Biochemist: The target is a VapC family toxin of a type II toxin-antitoxin system from Candidatus Planktophila versatilis.

Target sequence: MLLDSSVLIAILNPEDKHHQIAVDSFSESHRYQFSALSITEVLPAAFKAGTSQAVMGKLLQIATEIIALDSQIAELAASIRVSQGLKTPDAIISASATQTKAQLWTLDAKLAKAHKGARLLA

Starting nanobody: EVQLVESGGGLVQPGGSLRLSCAASGVTFSTIRMGWFRQAPGKGREFVATHSYFLNSDRTNYADSVKGRFTISRDNAGNSVYLQMNSLRAEDTAVYYCLFLQYLSGNYPRLRVYWGQGTQVTVSS

Modelled complex:
Amino acid sequence: MLLDSSVLIAILNPEDKHHQIAVDSFSESHRYQFSALSITEVLPAAFKAGTSQAVMGKLLQIATEIIALDSQIAELAASIRVSQGLKTPDAIISASATQTKAQLWTLDAKLAKAHKGARLLA
Amino acid sequence: EVQLVESGGGLVQPGGSLRLSCAASGVTFSTIRMGWFRQAPGKGREFVATHSYFLNSDRTNYADSVKGRFTISRDNAGNSVYLQMNSLRAEDTAVYYCLFLQYLSGNYPRLRVYWGQGTQVTVSS
């Protein structure tokens, strides 16, 4: 499974509205991925709080692979922006899940509707 | 297929020393970051130290709580990482996990994450 940034944030933050459903959906028997872009979306708050190393460690416990943005994923993401009306971060995440043949998990209903076969957790 | 084998944990008195080792078994990989994390009972896994290779230089980072007492090193030929732990304190008691981050190319570029099984370190008088 490839986890959208919204799912990562929900797992990492006990006060997140969707924390419990994200944690309950997570199983250590499964292999999870996320895009390197999600580090850019998740870590700013951790840098401000002085907890970036701890949060990065938790991200590395959640997933077994971090997917880089290469030119092929970027080109696919550009196509998805046009065809699905997604903003750049969501299009990159959708393209990454497509390229890796992973099921996309998200808490964002718009992304779940746009990405065929996505799992909306909430 | 790839396994990390940790060793060197045990029981030690305060002020004592231990040396942890972690070696990758299986195939040889190009590794960009190696490290150590630890987890005390009832707490989350916390960062201890990392060693990374960047622009033909080695870089190390340490948690503030271990700076000056712990030293991370690596064996380039064997894909092994070491943690020399000196001046040990009761608060260093934890399960210590090694971390390898491996860069892979192929159908898509990615960073693959490997964790060791953990080795217990107990500092008690």
């Amino acid at each position: 499974m490839l986890l959208d940034s919204s799912v990562l944030i929900a797992i990492l933050n006990p006060e997140d509205k969707h924390h419990q459903i994200a944690v309950d959906s997570f199983s250590e028997s499964h292999r999870y991925q996320f895009s390197a872009l999600s580090i850019t979306e998740v870590l700013p708050a951790a840098f401000k709080a002085g907890t970036s190393q701890a949060v990065m460690g938790k991200l590395l416990q959640i997933a077994t692979e971090i997917i880089a943005l290469d030119s092929q994923i970027a080109e696919l993401a550009a196509s998805i922006r046009v065809s699905q009306g997604l903003k750049t971060p969501d299009a990159i995440i959708s393209a990454s899940a497509t390229q890796t043949k992973a099921q996309l998990w998200t808490l964002d209903a718009k992304l779940a509707k746009a990405h065929k076969g996505a799992r909306l957790l909430a | 297929e790839v396994q990390l084998v940790e060793s060197g944990g045990g029981l030690v008195q305060p002020g004592g020393s231990l040396r942890l080792s972690c070696a990758a078994s299986g195939v040889t990989f190009s590794t960009i970051r190696m490290g150590w994390f630890r987890q005390a009972p009832g707490k989350g896994r916390e960062f201890v130290a990392t060693h990374s290779y960047f622009l033909n230089s080695d870089r190390t980072n340490y948690a503030d709580s271990v700076k000056g007492r712990f030293t991370i090193s690596r064996d380039n030929a064997g894909n092994s990482v070491y943690l020399q732990m000196n001046s040990l304190r009761a608060e260093d008691t934890a399960v210590y996990y090694c971390l390898f981050l491996q860069y892979l190319s192929g159908n898509y570029p990615r960073l693959r994450v490997y964790w060791g099984q953990g080795t217990q370190v107990t500092v008690s008088s």

How does the nanobody sit?

Structural biologist: All structures and binding outcomes here come from computation, not experiment. Numbering is sequential, with no antibody scheme. Binder CDR3 runs along a target strand, its Pro109, Leu111 and Val113 making backbone hydrogen bonds to Ala68, Ile66 and Thr64. Binder Phe37, Arg45, Phe47, Leu99, Leu101 and Trp115 cover the target helix bearing Gln53, Gly57, Leu60 and Gln61. Each trial mutates the best binder so far, the template.

Biochemist: The first trial puts phenylalanine in place of Leu101, serine in place of Arg110 and glutamate in place of Leu111. These touch target Leu60, Glu65 and Ile67, and Ile66, respectively. Is binding enhanced?

Structural biologist: No, predicted binding is greatly diminished, with no reliable pose. Losing Arg110's salt bridge and adding an acid near target Glu65 may both hurt.

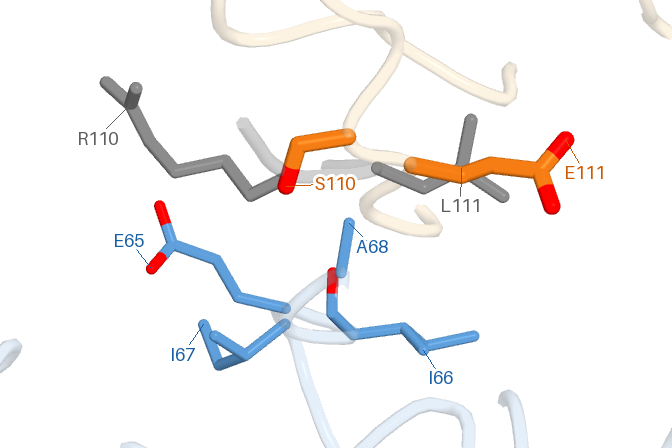
Serine 110 and glutamate 111 overlaid on the earlier pose near Glu65 and Ile66, with old side chains gray, new ones orange and target residues blue. Throughout, dashed lines are the polar contacts of just the one model drawn; the text counts only contacts that most of the models share.

Biochemist: Take alanine in place of Leu99, isoleucine in place of Leu101 and lysine in place of Arg112. Both leucines touch target Leu60, and the arginine salt-bridges Glu65. Does this reduce binding?

Structural biologist: Yes, sharply, in the prediction. Ile101 still reaches target Leu60, but Ala99 does not, and Lys112 lacks the salt bridge while lying near the target's positive Arg31. Either loss could contribute.

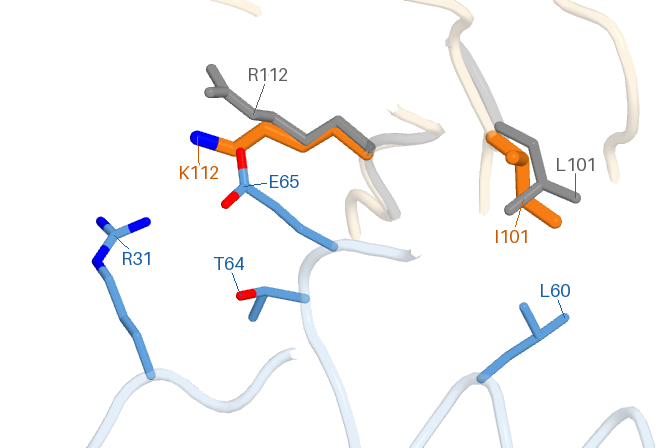
Lysine 112 and isoleucine 101 with target Arg31, Leu60 and Glu65.

Biochemist: Would leucine in place of Pro109, which rests on target Ala68 and Asp70, strengthen the grip alongside lysine in place of Arg112, Glu65's partner?

Structural biologist: No, the modelled grip is far weaker, and no dependable pose emerges. Proline may hold the loop in shape, but the lysine confounds that reading.

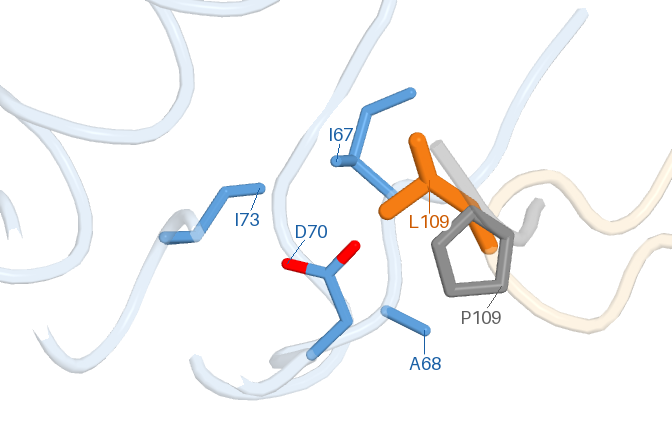
Leucine 109 near target Ala68 and Asp70.

Biochemist: Val113 lies against target Leu60 and Thr64. Is binding enhanced by phenylalanine in its place?

Structural biologist: No, computed binding is diminished. The ring adds contacts with target Ala63, Glu65 and Ile66, while binder Leu101 loses Leu60. It is probably too bulky here.

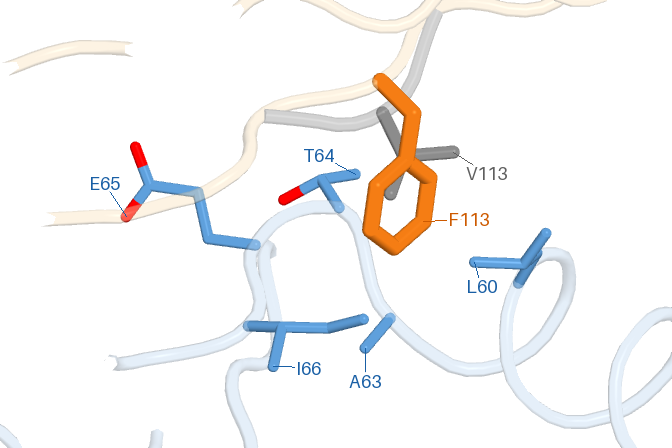
Phenylalanine 113 among target Leu60, Ala63 and Ile66.

Biochemist: Tyr108 touches target Ile67 and Thr100, and Leu111 touches Ile66. Does arginine in place of each reduce binding?

Structural biologist: Yes, predicted binding drops steeply, leaving no trustworthy pose. Charged groups likely suit these largely nonpolar contacts poorly.

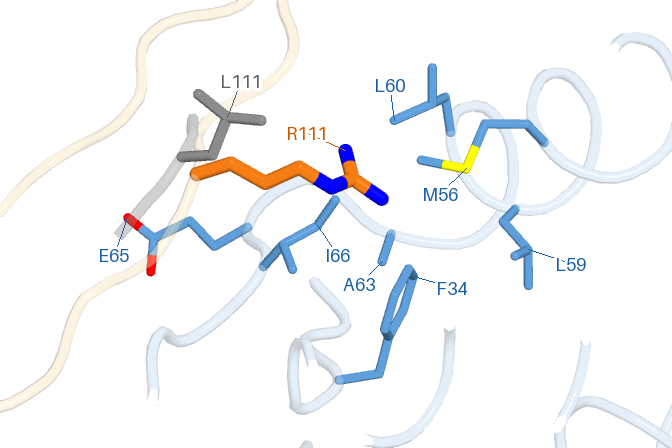
Arginine 111 overlaid on the earlier pose near target Leu60 and Ile66.

Biochemist: Would aspartate in place of Val113, beside target Leu60 and Thr64, strengthen the grip?

Structural biologist: No, it is expected to weaken it severely, and the pose becomes uncertain. Burying a charge against target Leu60, near acidic Glu65, is probably costly.

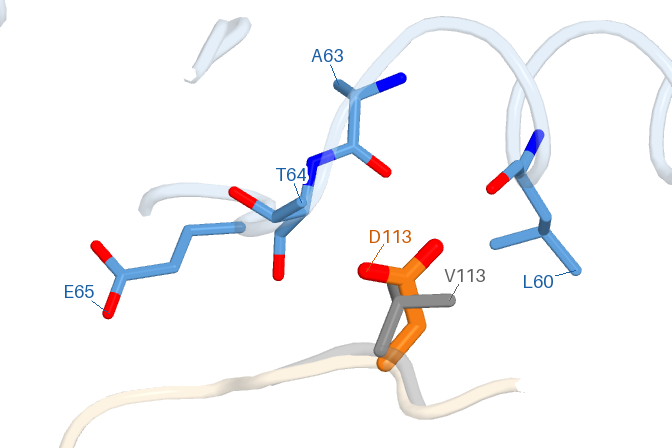
Aspartate 113 overlaid on the earlier pose near target Leu60 and Glu65.

Biochemist: Leu55 in CDR2 has no steady target contact. Is binding enhanced by alanine in its place?

Structural biologist: Yes, predicted binding is enhanced, and this becomes the template. Ala55 makes no steady contact either, so the contacts do not explain the gain.

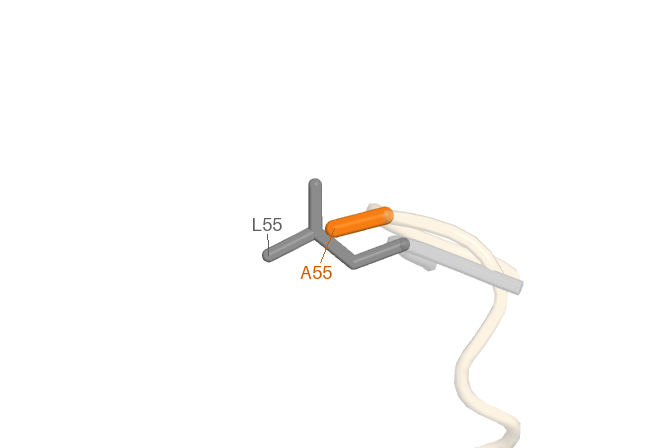
Alanine in place of Leu55, with no target residue close enough to draw.

Biochemist: Does glutamine in place of Arg112, with asparagine in place of Val113, reduce binding? The originals meet target Glu65, and Leu60 and Thr64, respectively.

Structural biologist: Yes, the prediction is weaker. Both newcomers hydrogen-bond to target backbone, but the salt bridge goes, and binder Leu99 and Leu101 leave Leu60. The new bonds apparently cannot compensate.

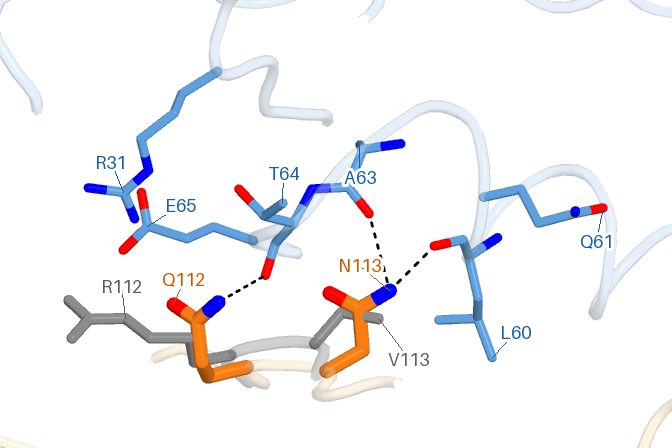
Glutamine 112 and asparagine 113 near target Leu60, Thr64 and Glu65.

Biochemist: Would proline in place of Ser57, a CDR2 residue without steady target contact, strengthen the grip?

Structural biologist: No, modelled binding stays roughly where it is, so the template stands. The proline also sits clear of the target.

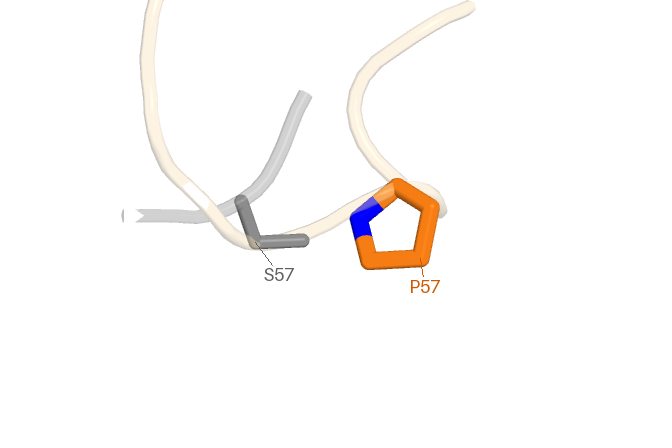
Proline 57 with the old binder overlaid on the new pose, and no target residue close enough to draw.

Biochemist: Consider arginine in place of Tyr53, which lacks steady contact, and leucine in place of Val113, against target Leu60 and Thr64. Is binding enhanced?

Structural biologist: No, predicted binding is essentially unaltered, and neither mutation is kept. Leu113 also reaches target Ile66, and binder Arg45 hydrogen-bonds to Gln61, but binder Leu101 and Trp115 lose Leu60. Gains and losses may cancel.

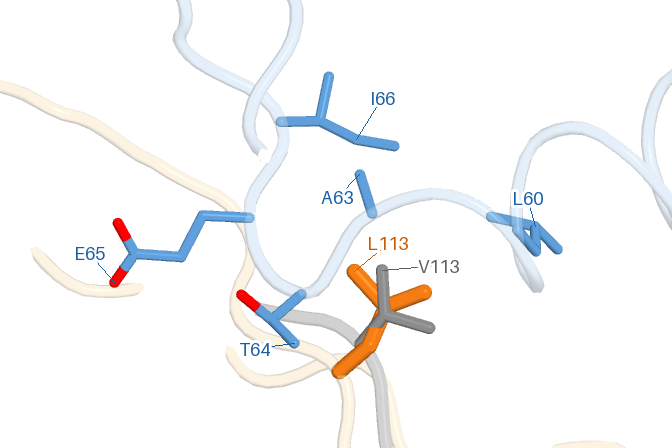
Leucine 113 beside target Leu60, Thr64 and Ile66.

Biochemist: Now pair leucine in place of Val113, by target Leu60 and Thr64, with glycine in place of Phe29 and isoleucine in place of Arg33, both without steady contacts. Does that reduce binding?

Structural biologist: Yes, computed binding falls. Leu113 adds target Glu65 and Ile66, and binder Trp115 again loses Leu60. That loss also accompanies the previous, neutral result, so the CDR1 mutations may matter indirectly.

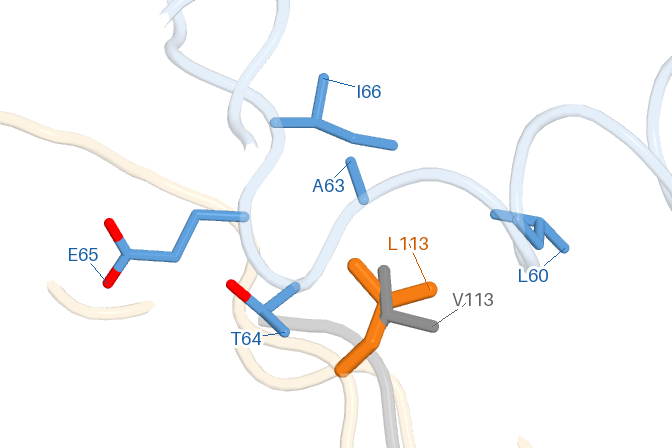
Leucine 113 with target Leu60, Glu65 and Ile66.

Biochemist: Would glycine in place of Phe29, serine in place of Asn56 and alanine in place of Leu101 strengthen the grip? Only Leu101 touches the target, at Leu60.

Structural biologist: Yes, the predicted grip strengthens, and all three enter the template. None contacts the target steadily, but binder Arg33 and Arg45 gain hydrogen bonds to Gln53 and Gln61, and binder Phe47 reaches Ala54. The binder may settle better against the helix, though no single mutation can be credited.

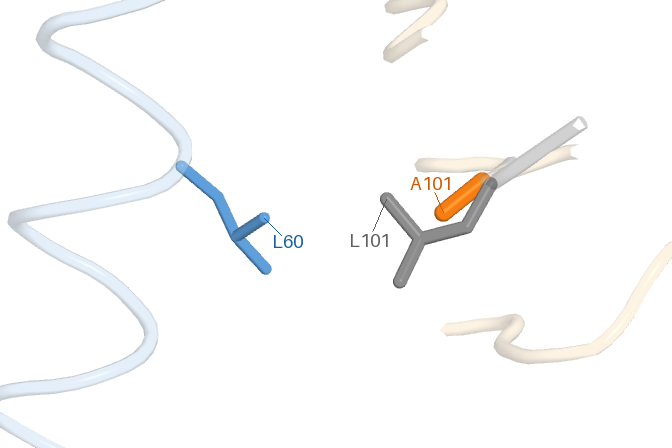
Alanine in place of Leu101, near target Leu60.

Biochemist: Leu111 holds target Ile66, and Arg112 pairs with Glu65, close to Arg31. Is binding enhanced by asparagine in place of Leu111 and tyrosine in place of Arg112?

Structural biologist: No, predicted binding is much diminished, without a credible pose. Removing a hydrophobic contact and a charge pair together probably loosens the strand.

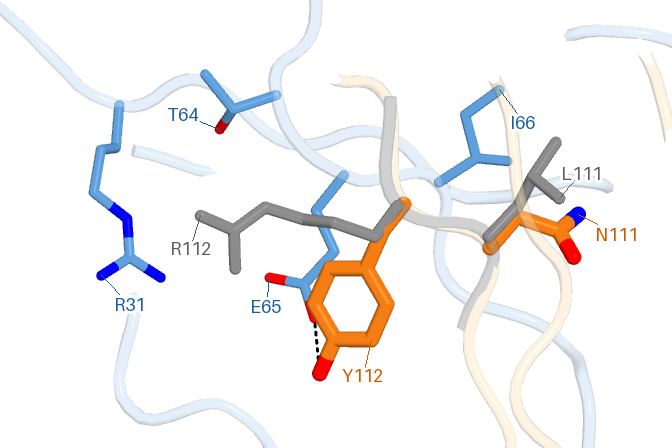
Asparagine 111 and tyrosine 112 near target Arg31, Glu65 and Ile66.

Biochemist: At those same contacts, does glycine in place of Leu111, with lysine in place of Arg112, reduce binding?

Structural biologist: Yes, heavily, according to the prediction, and the pose is unresolved. Glycine may make the strand too flexible, and retaining a positive charge does not rescue it.

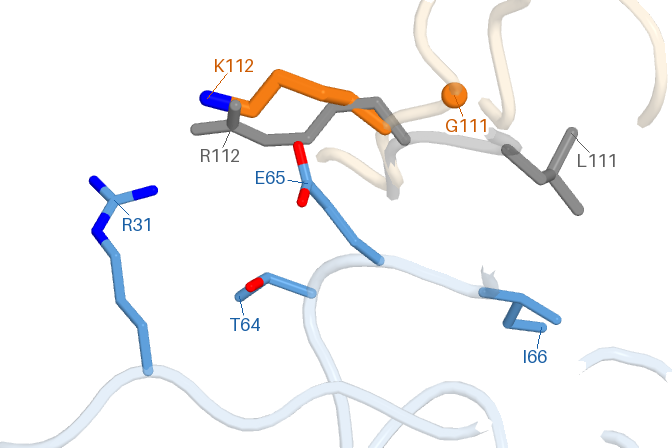
Glycine 111 and lysine 112 overlaid on the earlier pose near target Glu65 and Ile66.

Biochemist: Would histidine in place of Arg112, paired with target Glu65, and arginine in place of Val113, against Leu60 and Thr64, strengthen the grip?

Structural biologist: No, the expected grip is far weaker, with no convincing pose. Mostly neutral histidine probably forfeits the salt bridge, while arginine brings charge to a greasy spot.

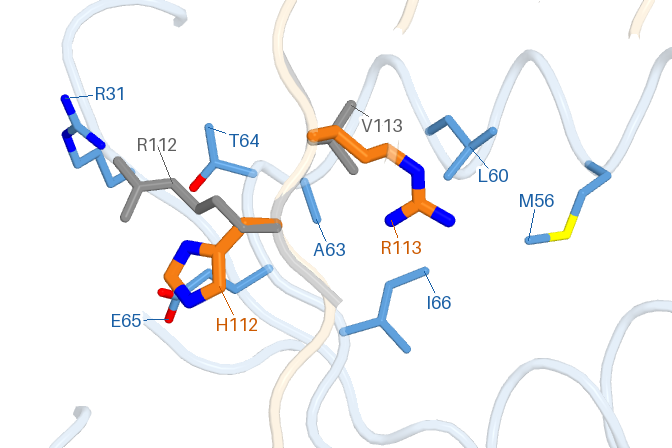
Histidine 112 and arginine 113 overlaid on the earlier pose near target Leu60 and Glu65.

Biochemist: Is binding enhanced by proline in place of Ile32, which has no steady contact, plus leucine in place of Val113, on target Leu60 and Thr64?

Structural biologist: Yes, modelled binding is enhanced, and both join the template. Leu113 keeps valine's contacts. Binder Phe37 gains target Gln61 and binder Asn107 hydrogen-bonds to Gln99, although the recent Arg33 bond and Phe47 contact disappear. Earlier Leu113 variants show no predicted gain, so Pro32 or the changed template may matter.

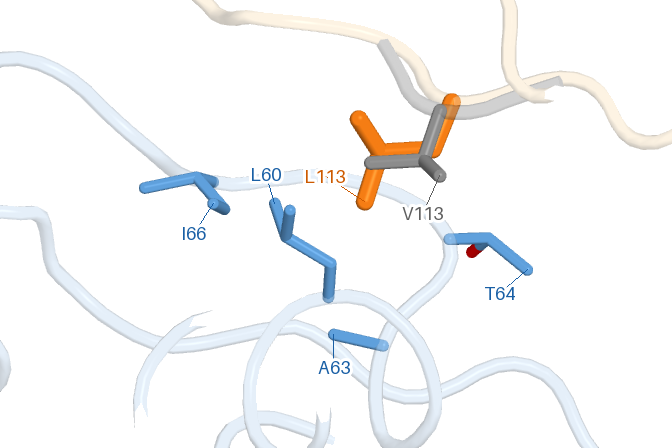
Leucine 113 near target Leu60, Ala63 and Thr64.

Biochemist: Does lysine in place of Arg110, tyrosine in place of Leu111 and phenylalanine in place of Leu113 reduce binding? The originals meet target Glu65 and Ile67, Ile66's backbone, and Leu60 and Thr64, respectively.

Structural biologist: Yes, predicted binding falls a long way. The backbone bonds at 111 and 113 survive, but Lys110 loses the salt bridge and target Ile67. The two rings may also crowd the strand.

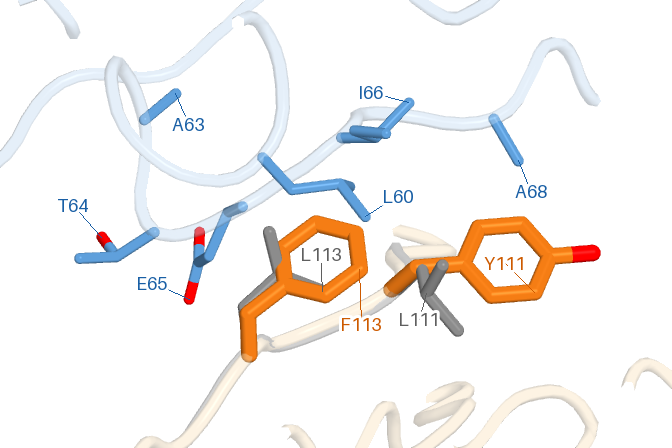
Tyrosine 111 and phenylalanine 113 near target Leu60, Glu65 and Ile66.

Biochemist: Which design comes out best, and what does this target want?

Structural biologist: The one carrying Gly29, Pro32, Ala55, Ser56, Ala101 and Leu113, predicted to bind far better than the start, with a confidently modelled interface.

Final sequence: EVQLVESGGGLVQPGGSLRLSCAASGVTGSTPRMGWFRQAPGKGREFVATHSYFASSDRTNYADSVKGRFTISRDNAGNSVYLQMNSLRAEDTAVYYCLFAQYLSGNYPRLRLYWGQGTQVTVSS

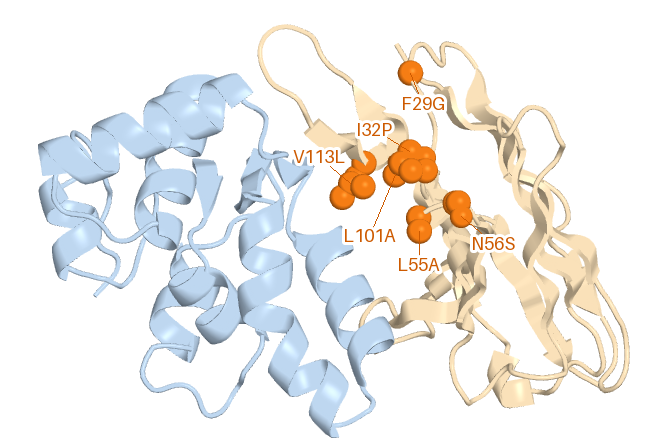
The whole final complex, target pale blue and binder pale orange, with side chains that differ from the start as orange spheres.

Structural biologist: The predictions favor a CDR3 whose backbone pairs with target Thr64, Ile66 and Ala68, with arginines at binder 110 and 112 for Glu65. They favor keeping binder Tyr108 over Ile67 and Thr100, along with Pro109 and Leu111, although these five positions change only in combinations. Target Leu60 suits aliphatic partners, leucine at binder 99 and valine or leucine at 113, while binder Phe37, Arg45, Phe47 and Trp115 cover the helix. Leu101 appears dispensable, and every improving step includes a CDR1 or CDR2 mutation outside the contact surface. The predictions argue against charge or aromatic bulk at 113, and against assuming that lysine can stand in for arginine.